The target is ribosomal protein L7Ae from Christensenella. Its binding site is largely helical, with a few loop residues, and combines nonpolar side chains with positively charged arginines and lysines.

Target sequence: MGNEKFLRFLGLAARAGKLVYGAQGVDQAIKKRRAKLVIVDGSASENTKKEIGDACTYYRVRVIVLDESGVLGRSLHKPNNKVIGIVCPQFAQSAWDKYNAISGGETIEQD

Starting design, a 63-residue minibinder: NELLERLEKIVEDFIEYAEEFLELIIKAGLSPKSSAEMMENLVKSYIKDLKEAIKEAEEEENQ

This is the structural model for those sequences.
């Protein structure tokens, strides 16, 4: 419920052809400096989160690790997908802004 | 009918995404060439959904 705009926006990025999928493909995109934002589903293994997180740190790529499991797979109609990368700076910035605005604002108001 | 309702939902979803994409073009200053390529991908994905819906409806009618 809270992340609806963010998750819908990822669907737009997918339909525009600006996502890479899967831990291996995303790792490659990070190393080639094509990934501008990385999103990891809550269901990803600790090893995957560590490997992707380390790569993002080294290459200075922003990463979002979602708390909820299965949301990336449902939102993108790829049920086993746990890691994506956005390869367009404009989509990446808009996704980043939507995630931070919705999460922060809704958390404050509910309390 | 059921086909018309399904097509309507696909078109409504397309309109919502097209609006979000237009906002991105304006806010982010995407070039005309990049915008056209991304819109083409968006349109093609929805054409695929429409064709699939029609194909499935034809299969149900011909059973």
């Amino acid at each position: 419920m809270g992340n609806e705009k963010f998750l819908r926006f990822l669907g737009l990025a997918a339909r525009a052809g600006k996502l890479v999928y899967g831990a291996q493909g995303v790792d490659q995109a990070i190393k080639k400096r094509r990934a501008k934002l990385v999103i990891v589903d809550g269901s990803a293994s600790e090893n995957t989160k560590k490997e992707i997180g380390d790569a993002c740190t080294y290459y200075r790529v922003r990463v979002i690790v979602l708390d909820e499991s299965g949301v990336l797979g449902r939102s993108l109609h790829k049920p086993n997908n746990k890691v994506i990368g956005i390869v367009c700076p404009q989509f990446a910035q808009s996704a980043w802004d939507k995630y931070n605005a919705i999460s922060g604002g809704e958390t404050i108001e509910q309390d | 009918n059921e086909l018309l309702e399904r097509l309507e939902k696909i078109v409504e979803d397309f309109i919502e995404y097209a609006e979000e994409f237009l906002e991105l073009i304006i806010k982010a200053g995407l070039s005309p060439k990049s915008s056209a390529e991304m819109m083409e991908n968006l349109v093609k994905s929805y054409i695929k959904d429409l064709k699939e819906a029609i194909k499935e409806a034809e299969e149900e009618e011909n059973q």

All structures and binding outcomes described here are computed, and none is measured.

In the starting design, binder helix 1 sets Asp13, Glu16 and Tyr17 against target Arg8, while its Glu20, Phe21, Leu24 and Ala28 lie across target Leu12, Gln90 and Phe91. Binder helix 2 runs past target Lys18, Ala16 and Arg15. Each trial modifies the baseline, the best design up to that point, and is compared with it. Substitutions are carried forward only where stated.

## Trial 1: L24K and A28S

With L24K and A28S, the binder is predicted to underperform the baseline by a wide margin. In the baseline's helix 1, Leu24 rests on target Gln90 and Phe91, and Ala28 on Gln90. The variant cannot be placed reliably on the target. Losing nonpolar surface here is a plausible cause, although the effects of the substitutions cannot be separated.

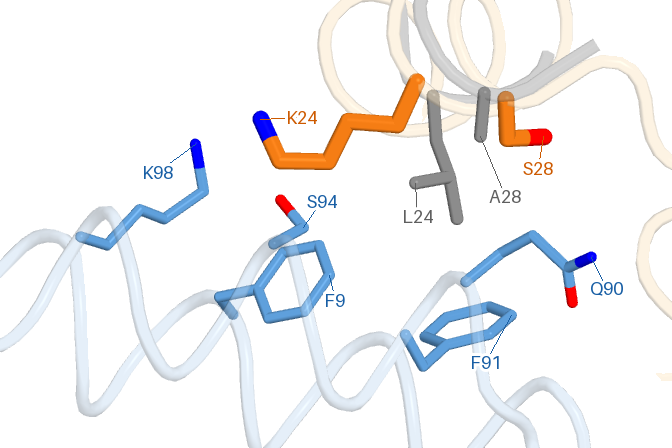
L24K and A28S laid onto the baseline pose near target Gln90 and Phe91, with old side chains in gray, new ones in orange and target residues in blue. Dashes in these pictures mark polar contacts in a single prediction; the discussion ignores those that don't recur across predictions.

## Trial 2: F21L

Consider F21L, which improves predicted binding. Leucine at this helix 1 position touches target Leu12 and Phe91, just as phenylalanine does, and binder Ser45 gains packing against target Arg15. The smaller side chain may fit the nonpolar patch more comfortably, though its unchanged partners leave the reason uncertain. F21L is carried forward.

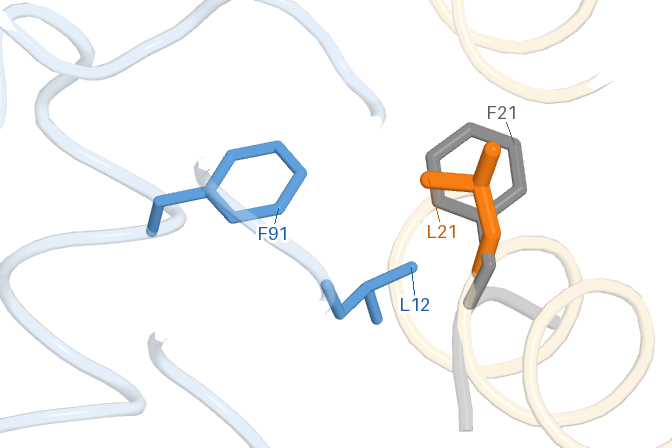
F21L beside target Leu12 and Phe91.

## Trial 3: N41F

The N41F variant is modelled to associate far less readily than the baseline. Asn41, in binder helix 2, lies against target Ala16 and hydrogen-bonds to its backbone. Phenylalanine instead meets target Gly11, Leu12 and Arg15 in a shifted pose. Binder Asp13 and Glu16 lose their salt bridges to target Arg8, and Tyr17 moves toward target Lys5 and Phe9. The ring probably cannot be accommodated where the small amide sits.

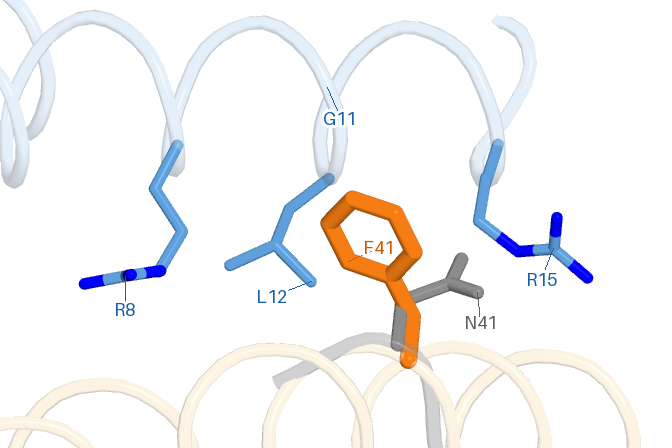
N41F with target Arg8, Gly11, Leu12 and Arg15, the old binder laid onto the new pose.

## Trial 4: Y17W

Predicted binding after Y17W is much worse than that of the baseline. Tyr17, in binder helix 1, hydrogen-bonds to the backbone of target Arg8 and lies against Arg8, Gly11, Leu12 and Arg15. Tryptophan retains only Leu12 and Arg15, and binder Tyr46 loses its hold on Arg15, suggesting that the larger ring crowds this region.

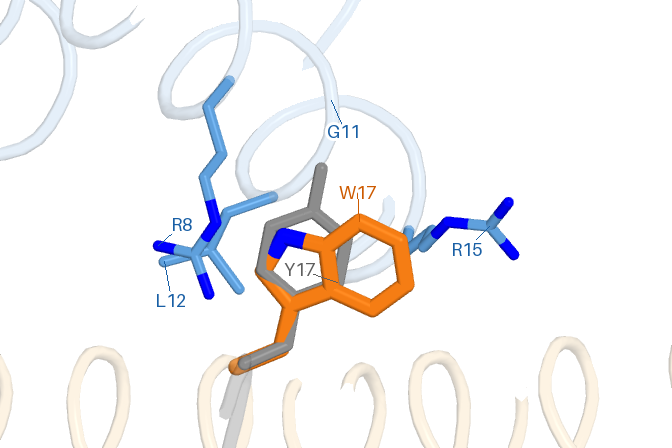
Y17W among target Arg8, Gly11, Leu12 and Arg15.

## Trial 5: N41V

The computed result of N41V is poorer binding. Valine still touches target Ala16, but its side chain cannot hydrogen-bond to the backbone. Binder Met38, Leu42 and Ser45 also lose contacts around target Arg15 and Ala16, while helix 1 gains some. The asparagine's hydrogen bond appears to help seat helix 2.

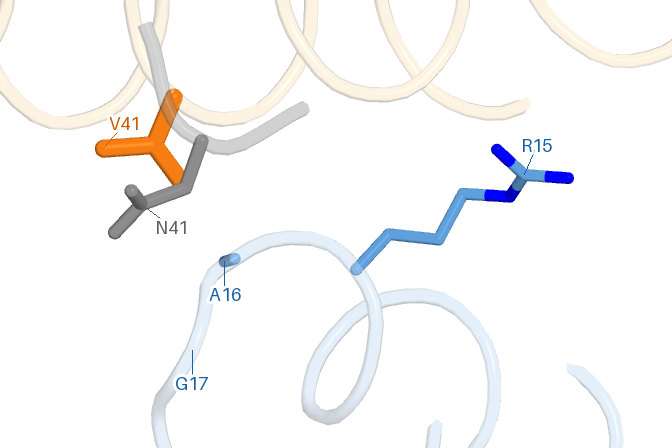
N41V beside target Arg15, Ala16 and Gly17.

## Trial 6: E20I

One would expect the E20I variant to bind more weakly than the baseline. Glu20, in binder helix 1, touches target Leu12, whereas isoleucine reaches both Leu12 and Phe9. The added packing does not explain the decline. One possibility is that a negative charge is more useful near this basic surface.

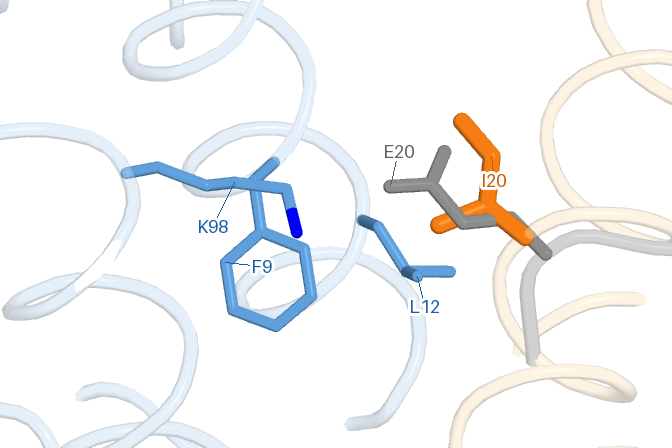
E20I with target Phe9, Leu12 and Lys98.

## Trial 7: E16W and N41Y

Assessed together, E16W and N41Y leave the binder far behind the baseline in predicted binding. They remove the salt bridge from binder Glu16 to target Arg8 and the hydrogen bond from Asn41 to target Ala16, and no dependable binding arrangement emerges. The result resembles that of the aromatic N41F, but either substitution could contribute.

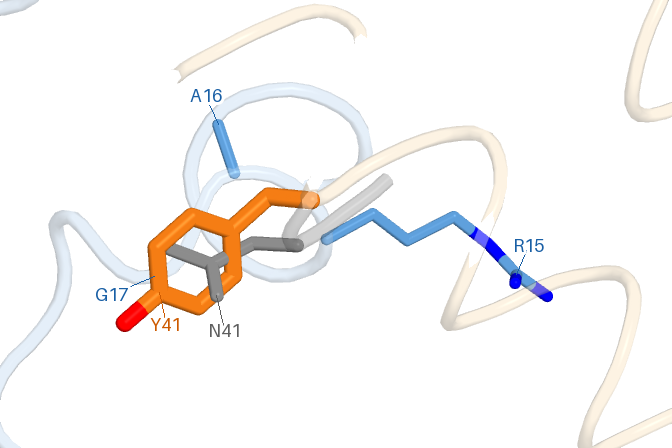
N41Y near target Arg15, Ala16 and Gly17.

## Trial 8: D13N

D13N worsens modelled binding. In helix 1, the neutral amide replaces a salt bridge to target Arg8 with a hydrogen bond. Binder Tyr17 also loses its bond to the Arg8 backbone, and Tyr46 parts from target Arg15. Because aspartate and asparagine are similar in size, the charge is probably what matters.

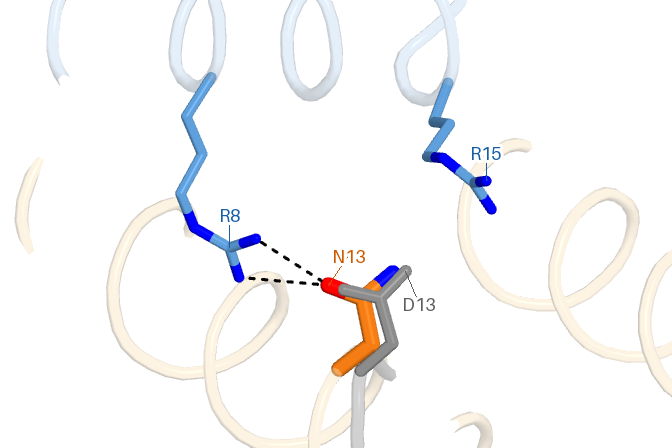
D13N with target Arg8 and Arg15.

## Trial 9: Y17R

The Y17R variant is predicted to engage the target much less readily than the baseline. Binder Tyr17 sits between target Arg8 and Arg15, and with arginine in its place the binder has no well-defined position. Repulsion among the positive charges is a likely explanation.

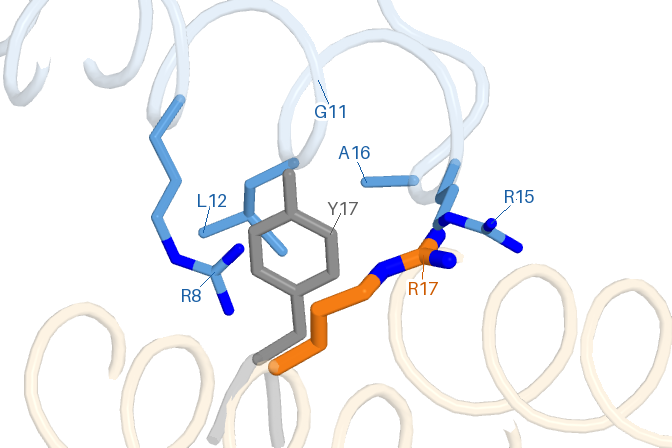
Y17R laid onto the baseline pose, with target Arg8, Leu12 and Arg15.

## Trial 10: S45Q

After S45Q, computed binding is far poorer than the baseline's. Ser45, in binder helix 2, hydrogen-bonds to target Arg15, whereas glutamine only leans against it. Binder Tyr46 loses Arg15 as well, and Tyr17 loses its bond to the target Arg8 backbone. The longer side chain seems to disrupt a closely spaced polar network, despite a new salt bridge from binder Glu20 to Arg8.

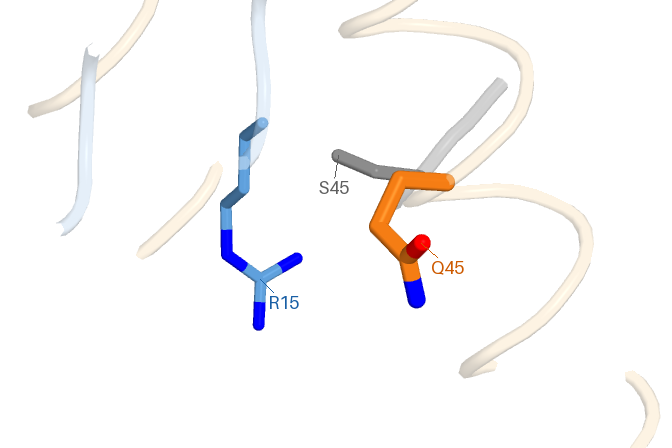
S45Q beside target Arg15.

## Trial 11: Y46H

For Y46H, the prediction is much poorer binding. Tyr46, in binder helix 2, both touches and hydrogen-bonds to target Arg15. Histidine keeps the contact without the bond, perhaps because it lacks the reach of the tyrosine hydroxyl. New contacts from helix 1 to target Phe9 and Lys98 do not compensate.

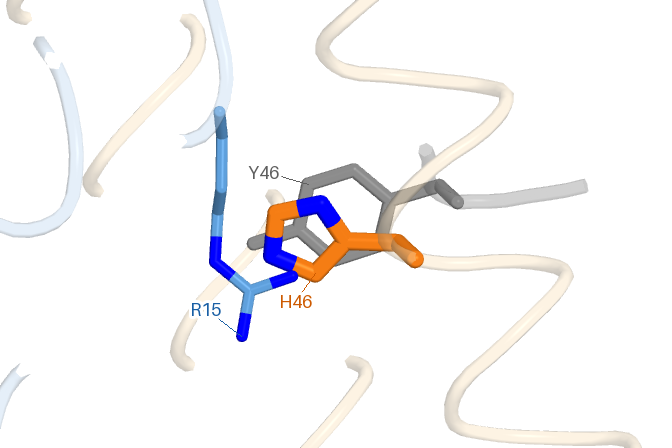
Y46H beside target Arg15.

## Trial 12: Y17D

The Y17D variant is expected to bind more tightly than the baseline. Aspartate gives up the tyrosine's backbone hydrogen bond and much of its packing, but forms a salt bridge with target Arg8 and still touches Leu12. Binder Glu20 gains a salt bridge to target Lys98, and both Glu20 and Leu24 reach target Phe9. Together with the tryptophan and arginine variants, this suggests that a small, negative side chain best complements the flanking arginines. Y17D joins F21L in the baseline.

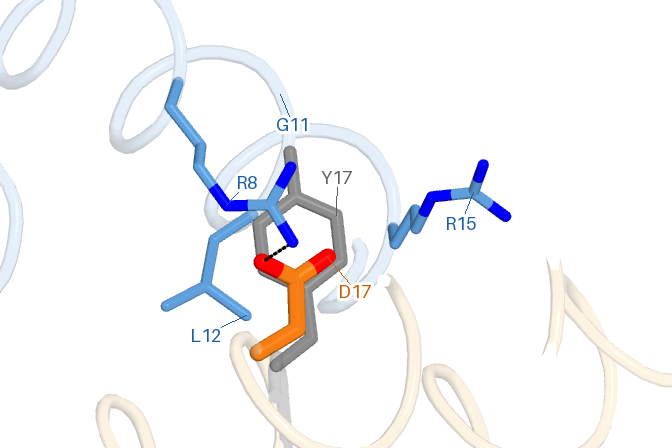
Y17D among target Arg8, Gly11, Leu12 and Arg15.

## Trial 13: L30I and L42V

With L30I and L42V, the binder is predicted to outperform the baseline. Position 30, in the binder's loop, touches target Gln90 with either side chain. In helix 2, Leu42 contacts target Leu12 and Arg15, whereas valine contacts Arg15 and Ala16. Binder Leu24 no longer reaches target Phe9. The shorter valine may let helix 2 settle against Ala16, but neither substitution is tested alone. Both are carried forward.

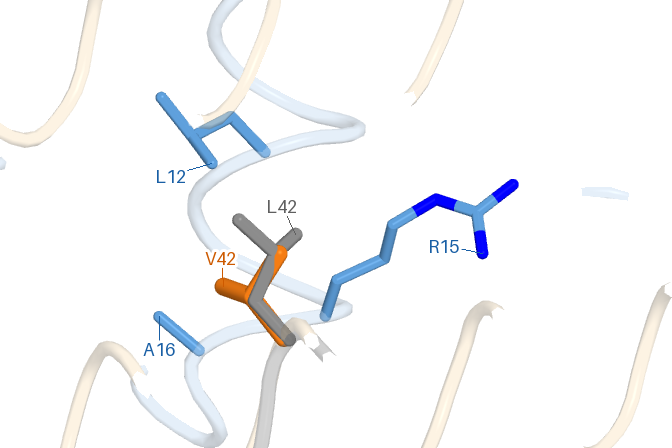
L42V with target Leu12, Arg15 and Ala16.

## Trial 14: V42M

Consider V42M, which weakens predicted binding. Methionine stays against target Arg15, and its backbone hydrogen-bonds to that of the arginine, but the valine's contact with target Ala16 disappears. A compact side chain may fill this space better than a long, flexible one.

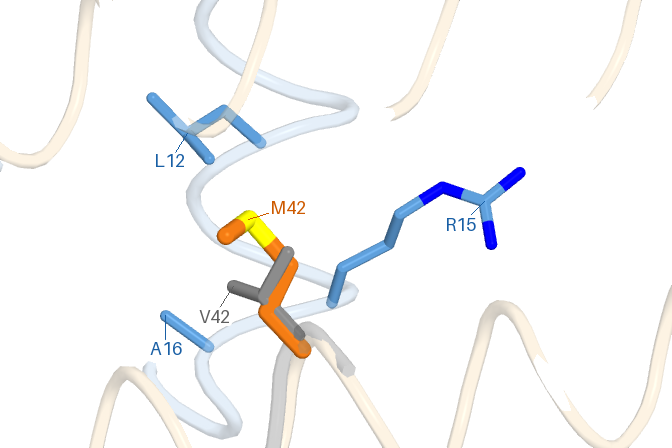
V42M with target Leu12, Arg15 and Ala16.

## Trial 15: E16D

The E16D variant is modelled to associate about as readily as the baseline. Glu16, in binder helix 1, lies along target Arg8 and forms a salt bridge with it, while the shorter aspartate scarcely reaches it. The bridge may be dispensable because the charge remains and binder Asp13 and Asp17 already engage Arg8. The baseline keeps Glu16.

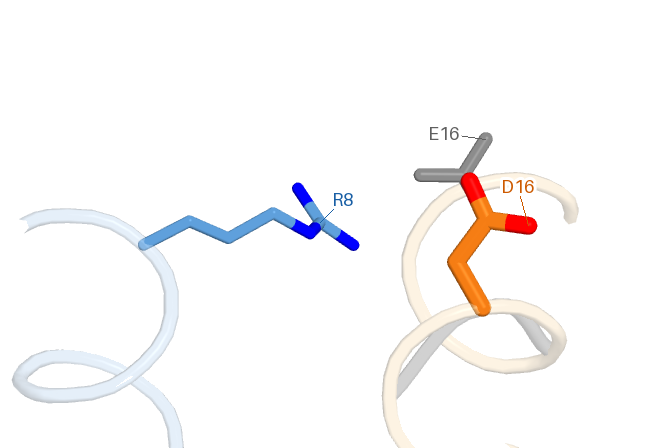
E16D beside target Arg8.

## Trial 16: Y46Q

Predicted binding after Y46Q falls far below that of the baseline. Unlike tyrosine, glutamine makes no lasting contact with the target. Target Arg15 also loses its hydrogen bond to binder Ser45 and its salt bridge to binder Asp49, which suggests that Tyr46 holds the arginine in place for its neighbors.

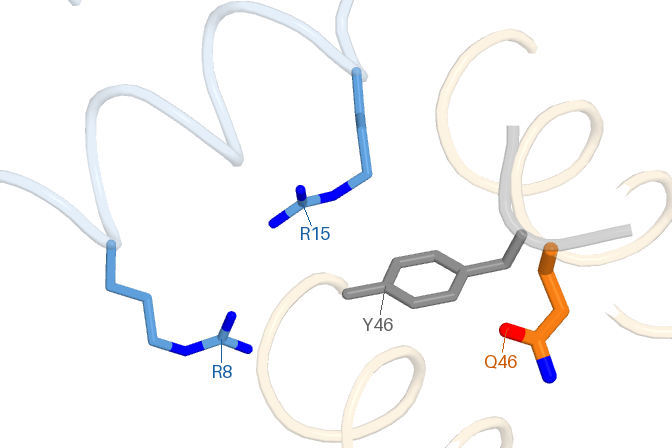
Y46Q with target Arg8 and Arg15.

## Trial 17: V42D and Y46W

The computed outcome of V42D with Y46W is much poorer binding. In the baseline, binder Val42 and Tyr46 both touch target Arg15, and Val42 also meets Ala16. The variant's placement is too uncertain to assign contacts. A charge in a packed position, an oversized ring without the hydroxyl, or both could be responsible.

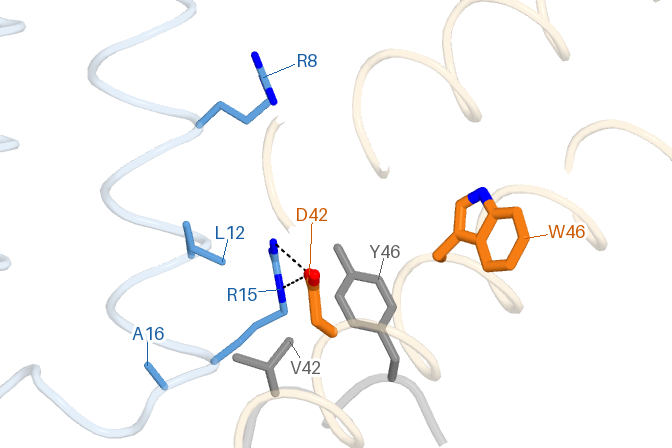
V42D and Y46W with target Arg8, Leu12, Arg15 and Ala16.

## Trial 18: Y46F

One would expect the Y46F variant to bind far more weakly than the baseline. Only the hydroxyl is removed, yet the ring no longer stays on target Arg15, and binder Ser45 and Asp49 lose their polar interactions with that residue. With histidine and glutamine also faring poorly, the position appears to need both the reach of the ring and the hydrogen-bonding group at its tip.

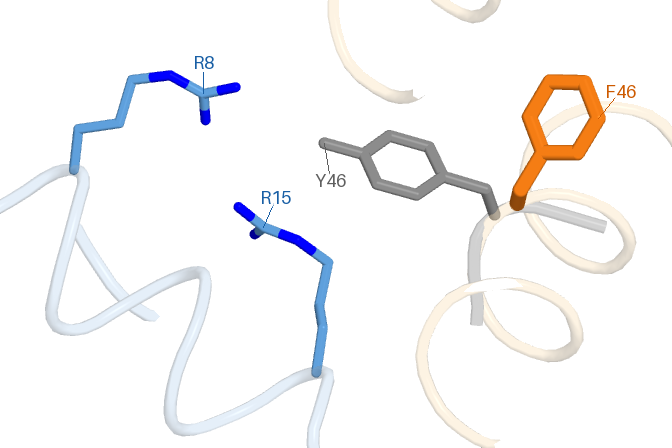
Y46F with target Arg8 and Arg15.

## Trial 19: M38Y

With M38Y, the binder is predicted to perform much like the baseline. Methionine and tyrosine at this helix 2 position both rest on target Lys18 and Phe91, so either large side chain seems adequate. An added salt bridge from binder Glu37 to target Lys18 brings no evident benefit, and Met38 is retained.

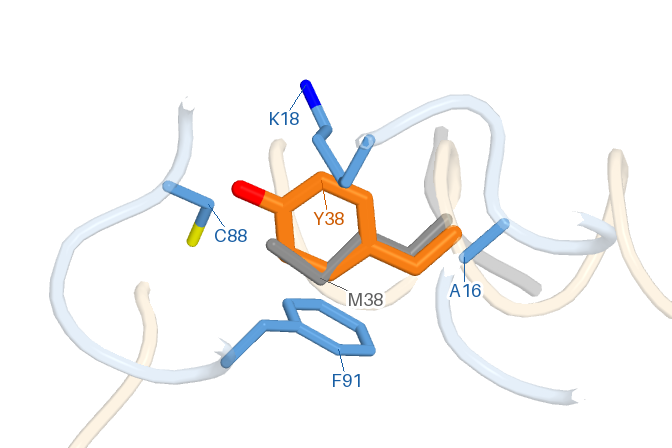
M38Y with target Ala16, Lys18, Cys88 and Phe91.

## The best design and what the predictions favor

The best design in the series carries Y17D, F21L, L30I and L42V. It is predicted to bind far better than the starting design, and its interface is modelled with confidence.

Final sequence: NELLERLEKIVEDFIEDAEELLELIIKAGISPKSSAEMMENVVKSYIKDLKEAIKEAEEEENQ

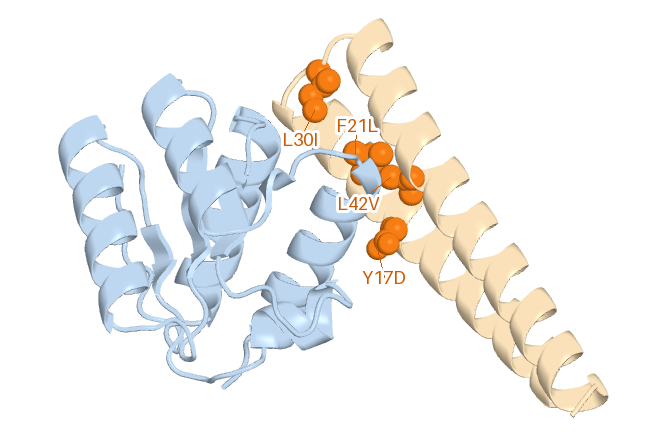
The final complex, with the target in pale blue, the binder in pale orange and side chains that differ from the start as orange spheres.

The predictions favor an acidic face on binder helix 1. Asp13 and Asp17 pair with target Arg8, and in the final design Asp17 also pairs with Arg15. Binder Glu20 bridges to target Lys98, while position 16 accepts either acidic residue.

Helix 2 needs precisely placed polar groups. Binder Ser45, Tyr46 and Asp49 surround target Arg15, and no tested replacement of Ser45 or Tyr46 is tolerated; the role of Asp49 is inferred from its contacts alone. Binder Asn41 supplies a hydrogen bond to the backbone of target Ala16.

Moderately sized nonpolar side chains complete the interface: binder Leu21 and Leu24 over the patch formed by target Leu12, Gln90 and Phe91, and binder Ile30 and Val42, favored as a pair, against target Gln90 and Ala16 respectively. Binder position 38 accepts methionine or tyrosine.

The predictions disfavor tryptophan or a positive charge at binder position 17, loss of the acid at 13 or 20, nonpolar or aromatic residues at 41, and longer side chains at 42 or 45. They also disfavor making positions 24 and 28 polar together, and even conservative changes to Tyr46.